The surface this antibody Fv covers on its target, a bacterial MarR family transcriptional regulator, is mostly one helical stretch, with an aromatic patch toward one end and a run of charged side chains toward the other. All structures and changes in binding described here are computed, not measured.

Target: MKTEDMLIGALLRVPAQAIQRRLIKGLNAAGFDELRLPHMAVLQFPGPDGARPGTIAERAGMSKQAINQLLRSLEGFGYIVRSDVPDEGRARIVRFTERGHAAFGKMVDLLRDIEDEWRAELGSERFAQLKELLFAVWDSPLVR

Starting Fv: VH: QVQLQESGAEVMKPGASVKISCKATGYTFAWYKMEWMKQRPGGGLEYIGEIFPLYGFTYYNEKFKGKATFTADTSSNTAYMQLSSLTSEDSAVYYCARRGSISGYWGQGTTLTVSS VL: DIELTQSPATLSVTPGDSVSLSCRASQSVSNELHWYQQKSHEPPRLLIKYASQLESGIPSRFSGSGSGTDFTLSINSVETEDFGMYFCGQGLILPYTFGGGTKLEIK

Structure prediction before any mutation:
């Protein structure tokens, strides 16, 4: 398999899917047995102050219906709660529970372990260049 | 180079509160969890809990809920642990440690002595 | 909480001897078992991470093995600088826990 025989979409998708599978396996091993691949789409997005479902959907690049289904699942498992906003027609704020914080923190630990492995395999300089190039695309009109 | 500098030794009376600091240098403070451990004389280590400074998320070992409170000041790159309602059982060395994928970087320790 | 049981509590040896220290977990910790050395009045020092990976700067006479629930730290040909306390710690399931330690002392 030669680099010129692969388009950038496949080069990004396969590593991203491998990372996601590793995250789910690690989270399940750490006692977060309910989490599945679809939940990864939302687990990282409520933020420190919480977020509305619409904001989470925008950050995840998904429809509101898809996000709400995942949020109901996560709420049922005890990872998030919703706060009412009285006297308003706005959607409730989604916040992590303590269990949600723990799961998110483990996900970060696993991601750092993955990065350490990639850095060791690729070399520190090449890994840093890879991240820089990916960030340049991520923070650009190319993905908006 | 990662370095964690804890505040100096403390001698306290029962019933008081104490605040131990852990100043971090050599890395982006907000992006790494800071952990706290207790070591009593005779050697055993206990995990008190952790704070994720960027998010303000905390986890407390059940044994230390109500005893320990974590805060972090990202403007000064300093994590804090407050211990309340001190008793002689709180006499120990307290360590902060930065968590990357594992707890690889430890402060020098803060000795707390609680005596009447 | 996951209990980590270290044995023996004390090892008395002569420099040059080879030793093995045991750590048993009450349930599987996969490979998230780490070994630390602690000398008097010092913080713990990471020796072995993820059961078997030697930390940078640690002498090659240290090695680790095991997975799941049973783990071993080995020191091939103990040197005088190796005397002190050794702890295992698990980093898989909160709250993280540590073993009670093994004291390595001169005979």
């Amino acid at each position: 398999m030669k680099t010129e025989d692969m388009l950038i979409g496949a080069l990004l998708r396969v590593p991203a899917q491998a990372i996601q599978r590793r995250l789910i396996k690690g989270l399940n091993a750490a006692g977060f047995d309910e989490l599945r691949l679809p939940h990864m789409a939302v687990l990282q997005f409520p933020g420190p102050d919480g977020a509305r479902p619409g904001t989470i959907a925008e950050r995840a690049g998904m429809s509101k219906q898809a996000i709400n289904q995942l949020l109901r699942s996560l709420e049922g498992f005890g990872y998030i709660v919703r706060s009412d906003v009285p006297d308003e027609g706005r959607a409730r704020i989604v916040r992590f529970t303590e269990r949600g914080h723990a799961a998110f923190g483990k996900m970060v630990d696993l991601l750092r372990d993955i990065e350490d492995e990639w850095r060791a395999e690729l070399g520190s300089e090449r890994f840093a260049q890879l991240k820089e190039l990916l960030f340049a695309v991520w923070d650009s009109p190319l993905v908006r | 180079q990662v370095q964690l500098q804890e505040s100096g030794a403390e001698v306290m009376k029962p019933g008081a509160s104490v605040k131990i600091s852990c100043k971090a240098t050599g890395y982006t403070f907000a992006w790494y969890k800071m952990e706290w451990m207790k070591q009593r004389p005779g050697g055993g280590l206990e995990y008190i809990g952790e704070i994720f400074p960027l998010y303000g998320f905390t986890y407390y070992n059940e044994k230390f809920k109500g005893k320990a409170t974590f805060t972090a000041d990202t403007s000064s790159n300093t994590a804090y642990m407050q211990l309340s309602s001190l008793t002689s059982e709180d006499s120990a060395v307290y360590y902060c440690a930065r968590r990357g994928s594992i707890s690889g970087y430890w402060g020098q320790g803060t000795t707390l002595t609680v005596s009447s | 909480d996951i209990e980590l049981t270290q044995s023996p509590a004390t090892l008395s040896v002569t420099p040059g001897d080879s030793v093995s220290l045991s750590c048993r977990a009450s349930q599987s910790v996969s490979n998230e078992l780490h070994w630390y050395q602690q000398k008097s009045h010092e913080p713990p020092r990471l020796l072995i991470k993820y059961a078997s990976q030697l930390e940078s700067g640690i002498p090659s006479r240290f090695s680790g093995s095991g997975s799941g629930t049973d783990f071993t730290l080995s020191i091939n040909s103990v040197e005088t600088e190796d005397f002190g306390m050794y702890f295992c710690g698990q980093g898989l399931i909160l709250p993280y826990t540590f073993g009670g330690g093994t004291k390595l002392e001169i005979k």

Binder residues carry H: or L: for the heavy or light chain, and target residues have no prefix. Numbering is sequential along each chain, with no antibody scheme applied.

In the starting design, the first running best, CDR-H2 lies over the patch around Phe104. H:Lys33 and H:Arg99 form salt bridges with Asp109, and the light chain reaches Ala29, Ala30, Lys106 and Asp113.

H:Tyr32→Phe + H:Gly100→Tyr leaves predicted binding about unchanged. In CDR-H1, phenylalanine still rests against Arg112 but lacks the hydroxyl that hydrogen-bonds to it. The new CDR-H3 tyrosine lies against Arg112 and Asp116 and hydrogen-bonds to the latter, while H:Ser101 loses its own bond to Asp116. Gains and losses plausibly cancel, and the starting design stays.

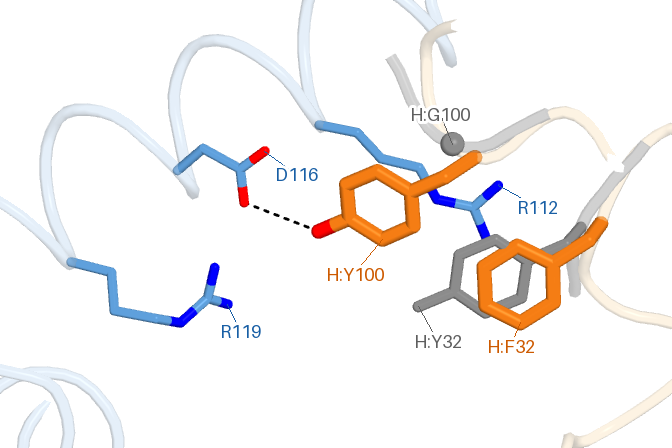
H:Gly100→Tyr and H:Tyr32→Phe near Arg112, Asp116 and Arg119, with old side chains gray, new ones orange and target residues blue. Dashes in these pictures mark polar contacts in a single prediction; the discussion ignores those that don't recur across predictions.

The H:Tyr32→Ala + H:Arg99→Ala variant shows reduced binding in the prediction. The alanines give up the hydrogen bond to Arg112 and the CDR-H3 salt bridge to Asp109. The pose shifts, taking H:Phe57 off Phe96 and Phe104 as other binder rings move in. The lost polar contacts may help position the Fv, and neither replacement is kept.

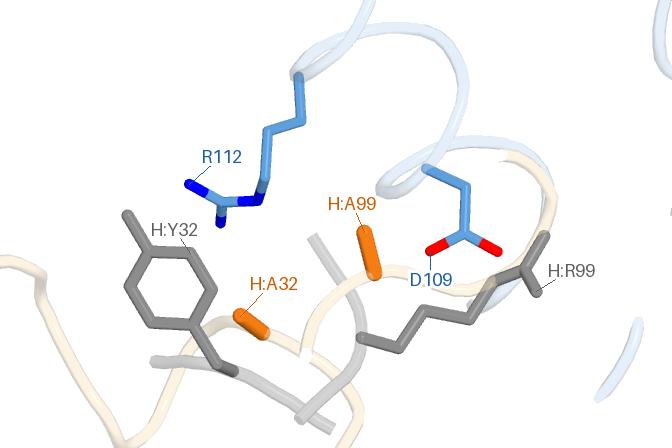
H:Tyr32→Ala and H:Arg99→Ala beside Asp109 and Arg112.

With H:Tyr59→Ile + H:Gly100→Lys, predicted binding improves. The CDR-H2 tyrosine only grazes Glu98, whereas isoleucine settles against Ala102, a suitably nonpolar partner. Lysine adds a salt bridge to Asp116 that glycine cannot make, though it comes near the positive Arg119, and H:Ser101 moves its hydrogen bond from Asp116 to Asp113. Either replacement could account for the gain, and both enter the running best.

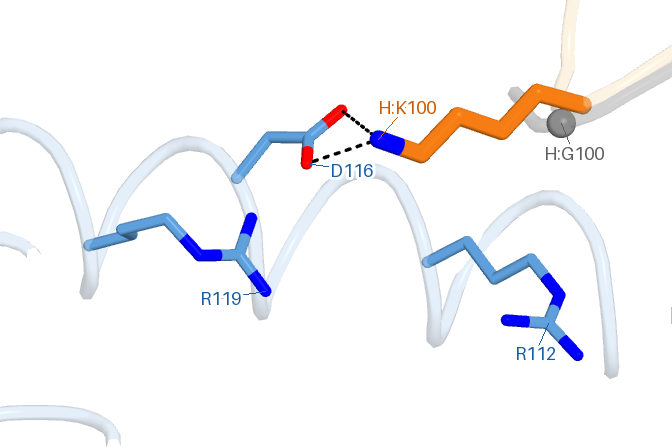
H:Gly100→Lys with Arg112, Asp116 and Arg119.

For H:Phe57→Val + L:Leu92→Asp, the computed result is a large setback. No reliable pose emerges, so only the old contacts offer clues. Valine is probably too small to cover Phe96, His101 and Phe104 as the CDR-H2 ring does, and aspartate puts a charge where the CDR-L3 leucine meets nonpolar Ala29 and Ala30. Both are dropped.

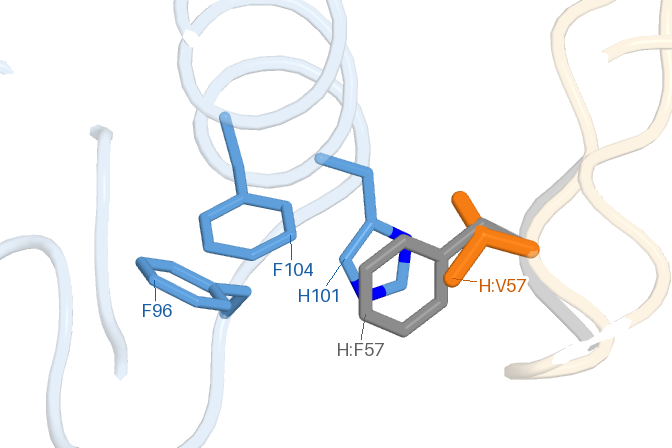
H:Phe57→Val laid onto the running best's pose, with Phe96, His101 and Phe104.

The predicted consequence of H:Trp31→Met + H:Phe52→Leu for complex formation is little or no difference. The CDR-H1 residue bonds to Arg112 through its backbone, which methionine also does. In CDR-H2, leucine trades phenylalanine's contact with Val108 for one with Phe104, apparently a comparable nonpolar fit. The running best stands.

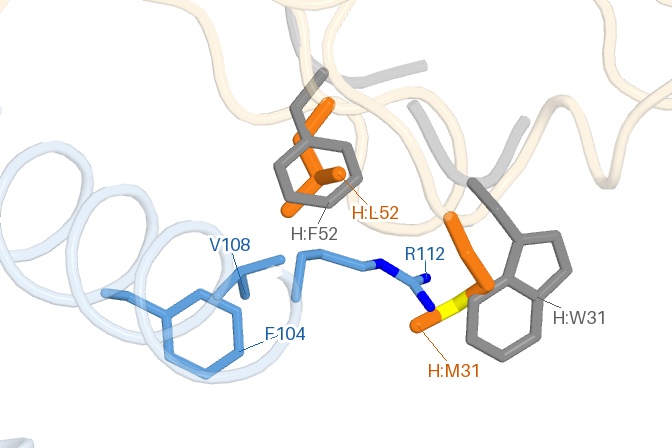
H:Trp31→Met and H:Phe52→Leu near Phe104, Val108 and Arg112.

H:Tyr55→Ile + H:Ile59→Asn greatly weakens predicted binding and is not kept. The contacts do little to explain this: H:Ile55 still meets Pro48 and Phe104, and H:Asn59 touches His101 as well as Ala102. Losing a broad ring or partly burying a polar amide may carry a cost even when these CDR-H2 contacts persist.

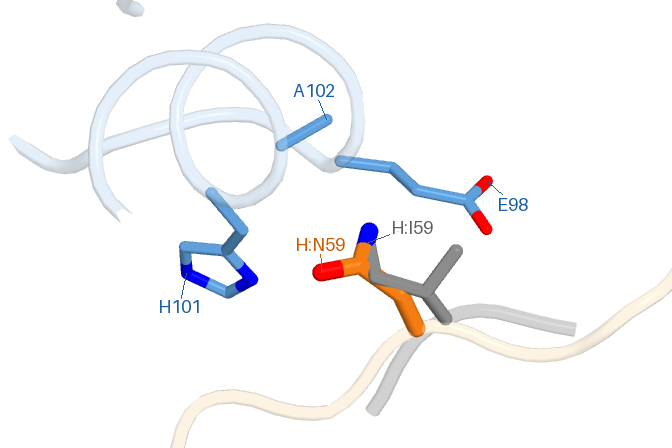
H:Ile59→Asn beside Glu98, His101 and Ala102.

The H:Arg99→Leu + L:Leu94→Phe variant shows reduced binding in the model. Leucine cannot keep arginine's salt bridge to Asp109, and its neighbors suffer too, with H:Lys100 losing its bridge to Asp116 and H:Ser101 its bond to Asp113. In CDR-L3, phenylalanine finds no lasting contact where leucine brushes Ala102. The disturbed CDR-H3 network is a plausible cause, and the pair is discarded.

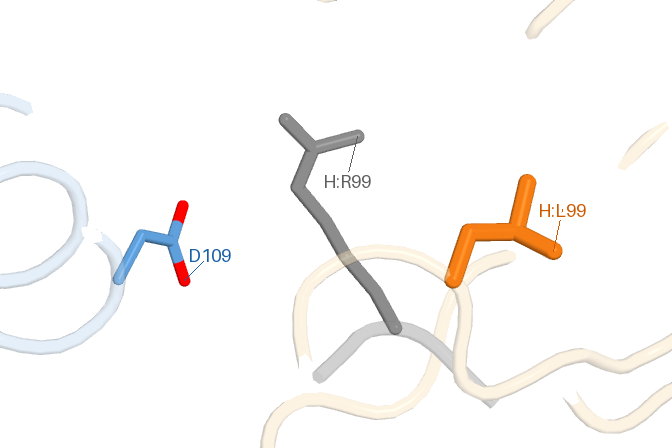
H:Arg99→Leu with Asp109.

With L:Tyr50→His + L:Leu94→Tyr, computed binding improves. The smaller histidine in CDR-L2 keeps the hydrogen bond to Asp113 without tyrosine's packing, while L:Tyr94 turns a glancing touch on Ala102 into steady contact. Lys106 regains a bond to the L:Gly91 backbone but loses its salt bridge to L:Glu32, which now sits near Asp113. Fuller coverage of Ala102 may help, though the two effects cannot be separated. Both replacements join the running best.

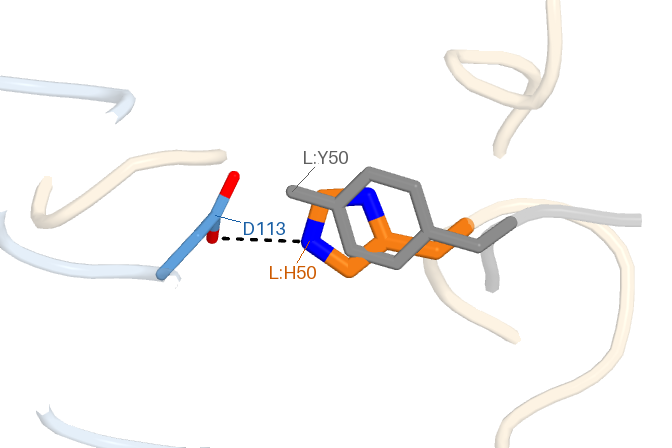
L:Tyr50→His next to Asp113.

H:Lys33→Arg + H:Ser101→Asp amounts to a large predicted setback. Arginine in CDR-H1 reproduces lysine's contacts with Gly105 and Asp109. Aspartate, however, replaces a serine hydrogen-bonded to Asp113 with a negative charge close to both Asp113 and Asp116, so repulsion is a likely contributor. Lys106 also loses its hydrogen bonds to L:Tyr96 and the L:Leu92 backbone. Neither replacement is carried forward.

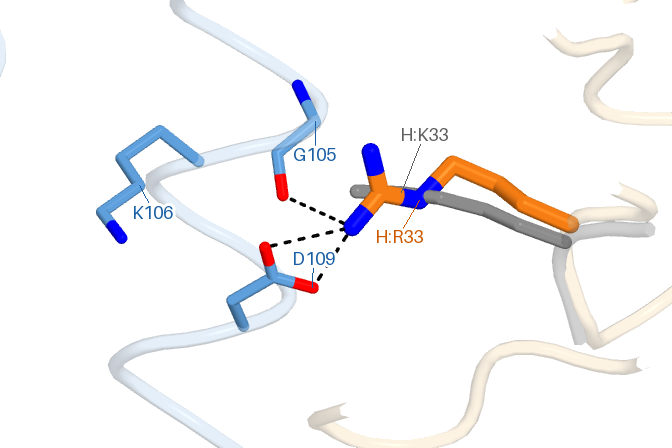
H:Lys33→Arg with Gly105, Lys106 and Asp109.

For complex formation, H:Tyr55→Gln + L:Tyr94→Phe means a predicted loss. Glutamine keeps tyrosine's contact with Phe104 but not with Pro48. L:Phe94 again makes no steady contact, which suggests that the tyrosine hydroxyl helps seat the ring against Ala102. The running best keeps both tyrosines.

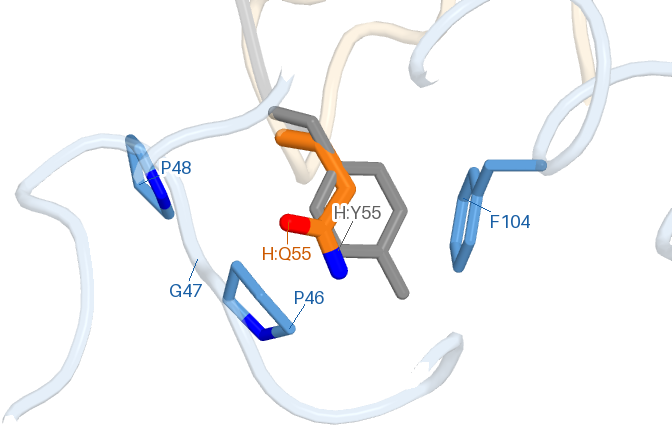
H:Tyr55→Gln near Pro46, Gly47, Pro48 and Phe104.

L:Leu92→Ile + L:Tyr96→Pro sharply weakens predicted binding, and the Fv cannot be placed with confidence. In the running best, which stays, L:Leu92 covers Ala29 and Ala30 while its backbone and L:Tyr96 both hydrogen-bond to Lys106. Proline lacks the tyrosine hydroxyl, and either its rigid ring or the β-branched isoleucine could reshape CDR-L3.

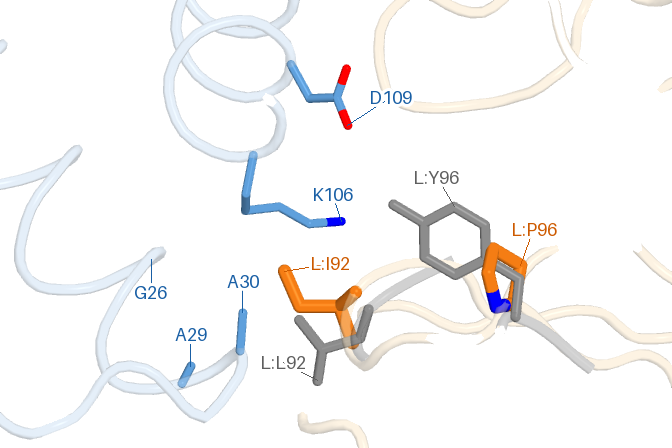
L:Leu92→Ile and L:Tyr96→Pro laid onto the running best's pose, with Gly26, Ala29, Ala30, Lys106 and Asp109.

The H:Ile59→Asn + H:Ser101→Tyr variant shows much lower predicted binding and is set aside. Asparagine keeps Ala102 but loses isoleucine's contact with His101. Tyrosine hydrogen-bonds to Asp109 instead of Asp113 and leans on Arg112. Its bulk may unsettle the surroundings, since the hydrogen bonds from H:Lys33 to Gly105 and from L:Leu92 to Lys106 disappear.

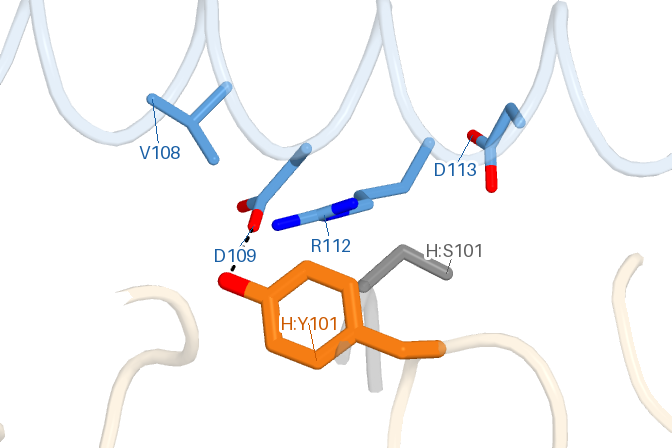
H:Ser101→Tyr among Val108, Asp109, Arg112 and Asp113.

With H:Ile59→Tyr + L:Glu32→Ala, modelled binding weakens. Alanine in CDR-L1 removes a negative charge near Asp113, which looks helpful on paper, but makes no stable contact. The restored tyrosine loses isoleucine's hold on His101 and Ala102, and H:Phe57 slips off Phe104. Lost packing may outweigh any electrostatic relief, and the running best is unchanged.

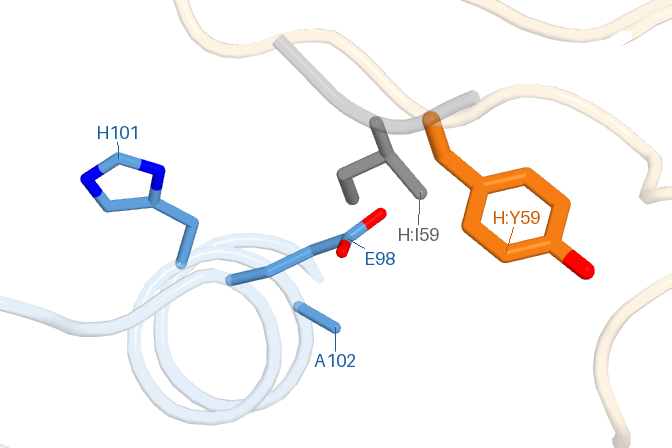
H:Ile59→Tyr beside Glu98, His101 and Ala102.

The expected consequence of H:Phe52→Tyr + H:Ile59→Ala is a large loss in binding, and neither is kept. With no dependable pose, any explanation is tentative. Tyrosine adds a hydroxyl where phenylalanine meets nonpolar Phe104 and Val108, and alanine removes most of the side chain that covers His101 and Ala102.

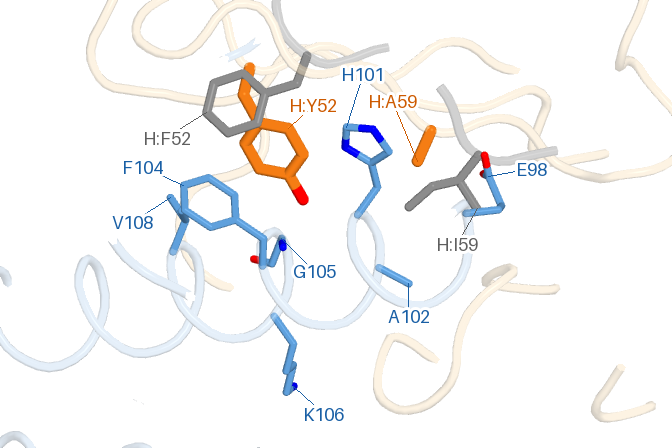
H:Phe52→Tyr and H:Ile59→Ala with target residues including His101, Ala102, Phe104 and Val108.

The best design overall carries H:Tyr59→Ile + H:Gly100→Lys + L:Tyr50→His + L:Leu94→Tyr. It is predicted to bind better than the starting Fv, with moderate confidence in the modelled interface.

Final Fv: VH: QVQLQESGAEVMKPGASVKISCKATGYTFAWYKMEWMKQRPGGGLEYIGEIFPLYGFTIYNEKFKGKATFTADTSSNTAYMQLSSLTSEDSAVYYCARRKSISGYWGQGTTLTVSS VL: DIELTQSPATLSVTPGDSVSLSCRASQSVSNELHWYQQKSHEPPRLLIKHASQLESGIPSRFSGSGSGTDFTLSINSVETEDFGMYFCGQGLIYPYTFGGGTKLEIK

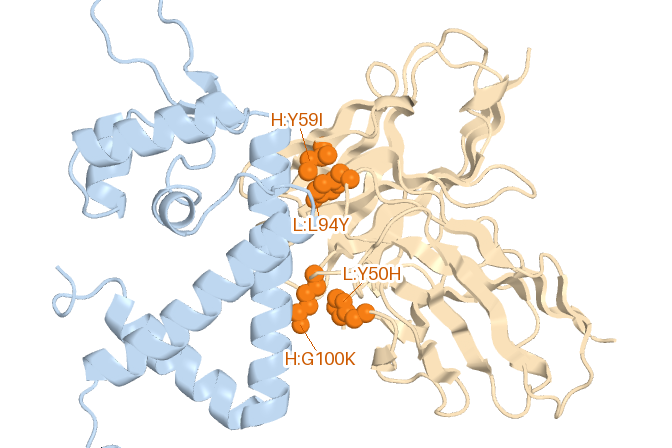
The whole final complex, with the target pale blue, the binder pale orange and side chains that differ from the start as orange spheres.

Since every variant pairs two replacements, preferences at single positions are inferences. Around Pro48, Phe96, His101, Ala102, Phe104 and Val108, the predictions favor broad nonpolar coverage: rings at H:55 and H:57, phenylalanine or leucine at H:52, isoleucine at H:59 and tyrosine at L:94. They also favor keeping L:Leu92 against Ala29 and Ala30, with L:Tyr96 and the CDR-L3 backbone bonding to Lys106.

Along the acidic stretch, they favor positive charges and modest hydrogen-bond donors: H:Lys33 and H:Arg99 for Asp109, H:Lys100 for Asp116, and H:Ser101 and L:His50 for Asp113. H:31, which bonds through its backbone, appears more tolerant. The predictions argue against shrinking H:55, H:57 or H:59, adding polar groups at H:52 or H:59, removing the charge at H:99, putting an acid or a bulky ring at H:101, and introducing aspartate at L:92 or proline at L:96.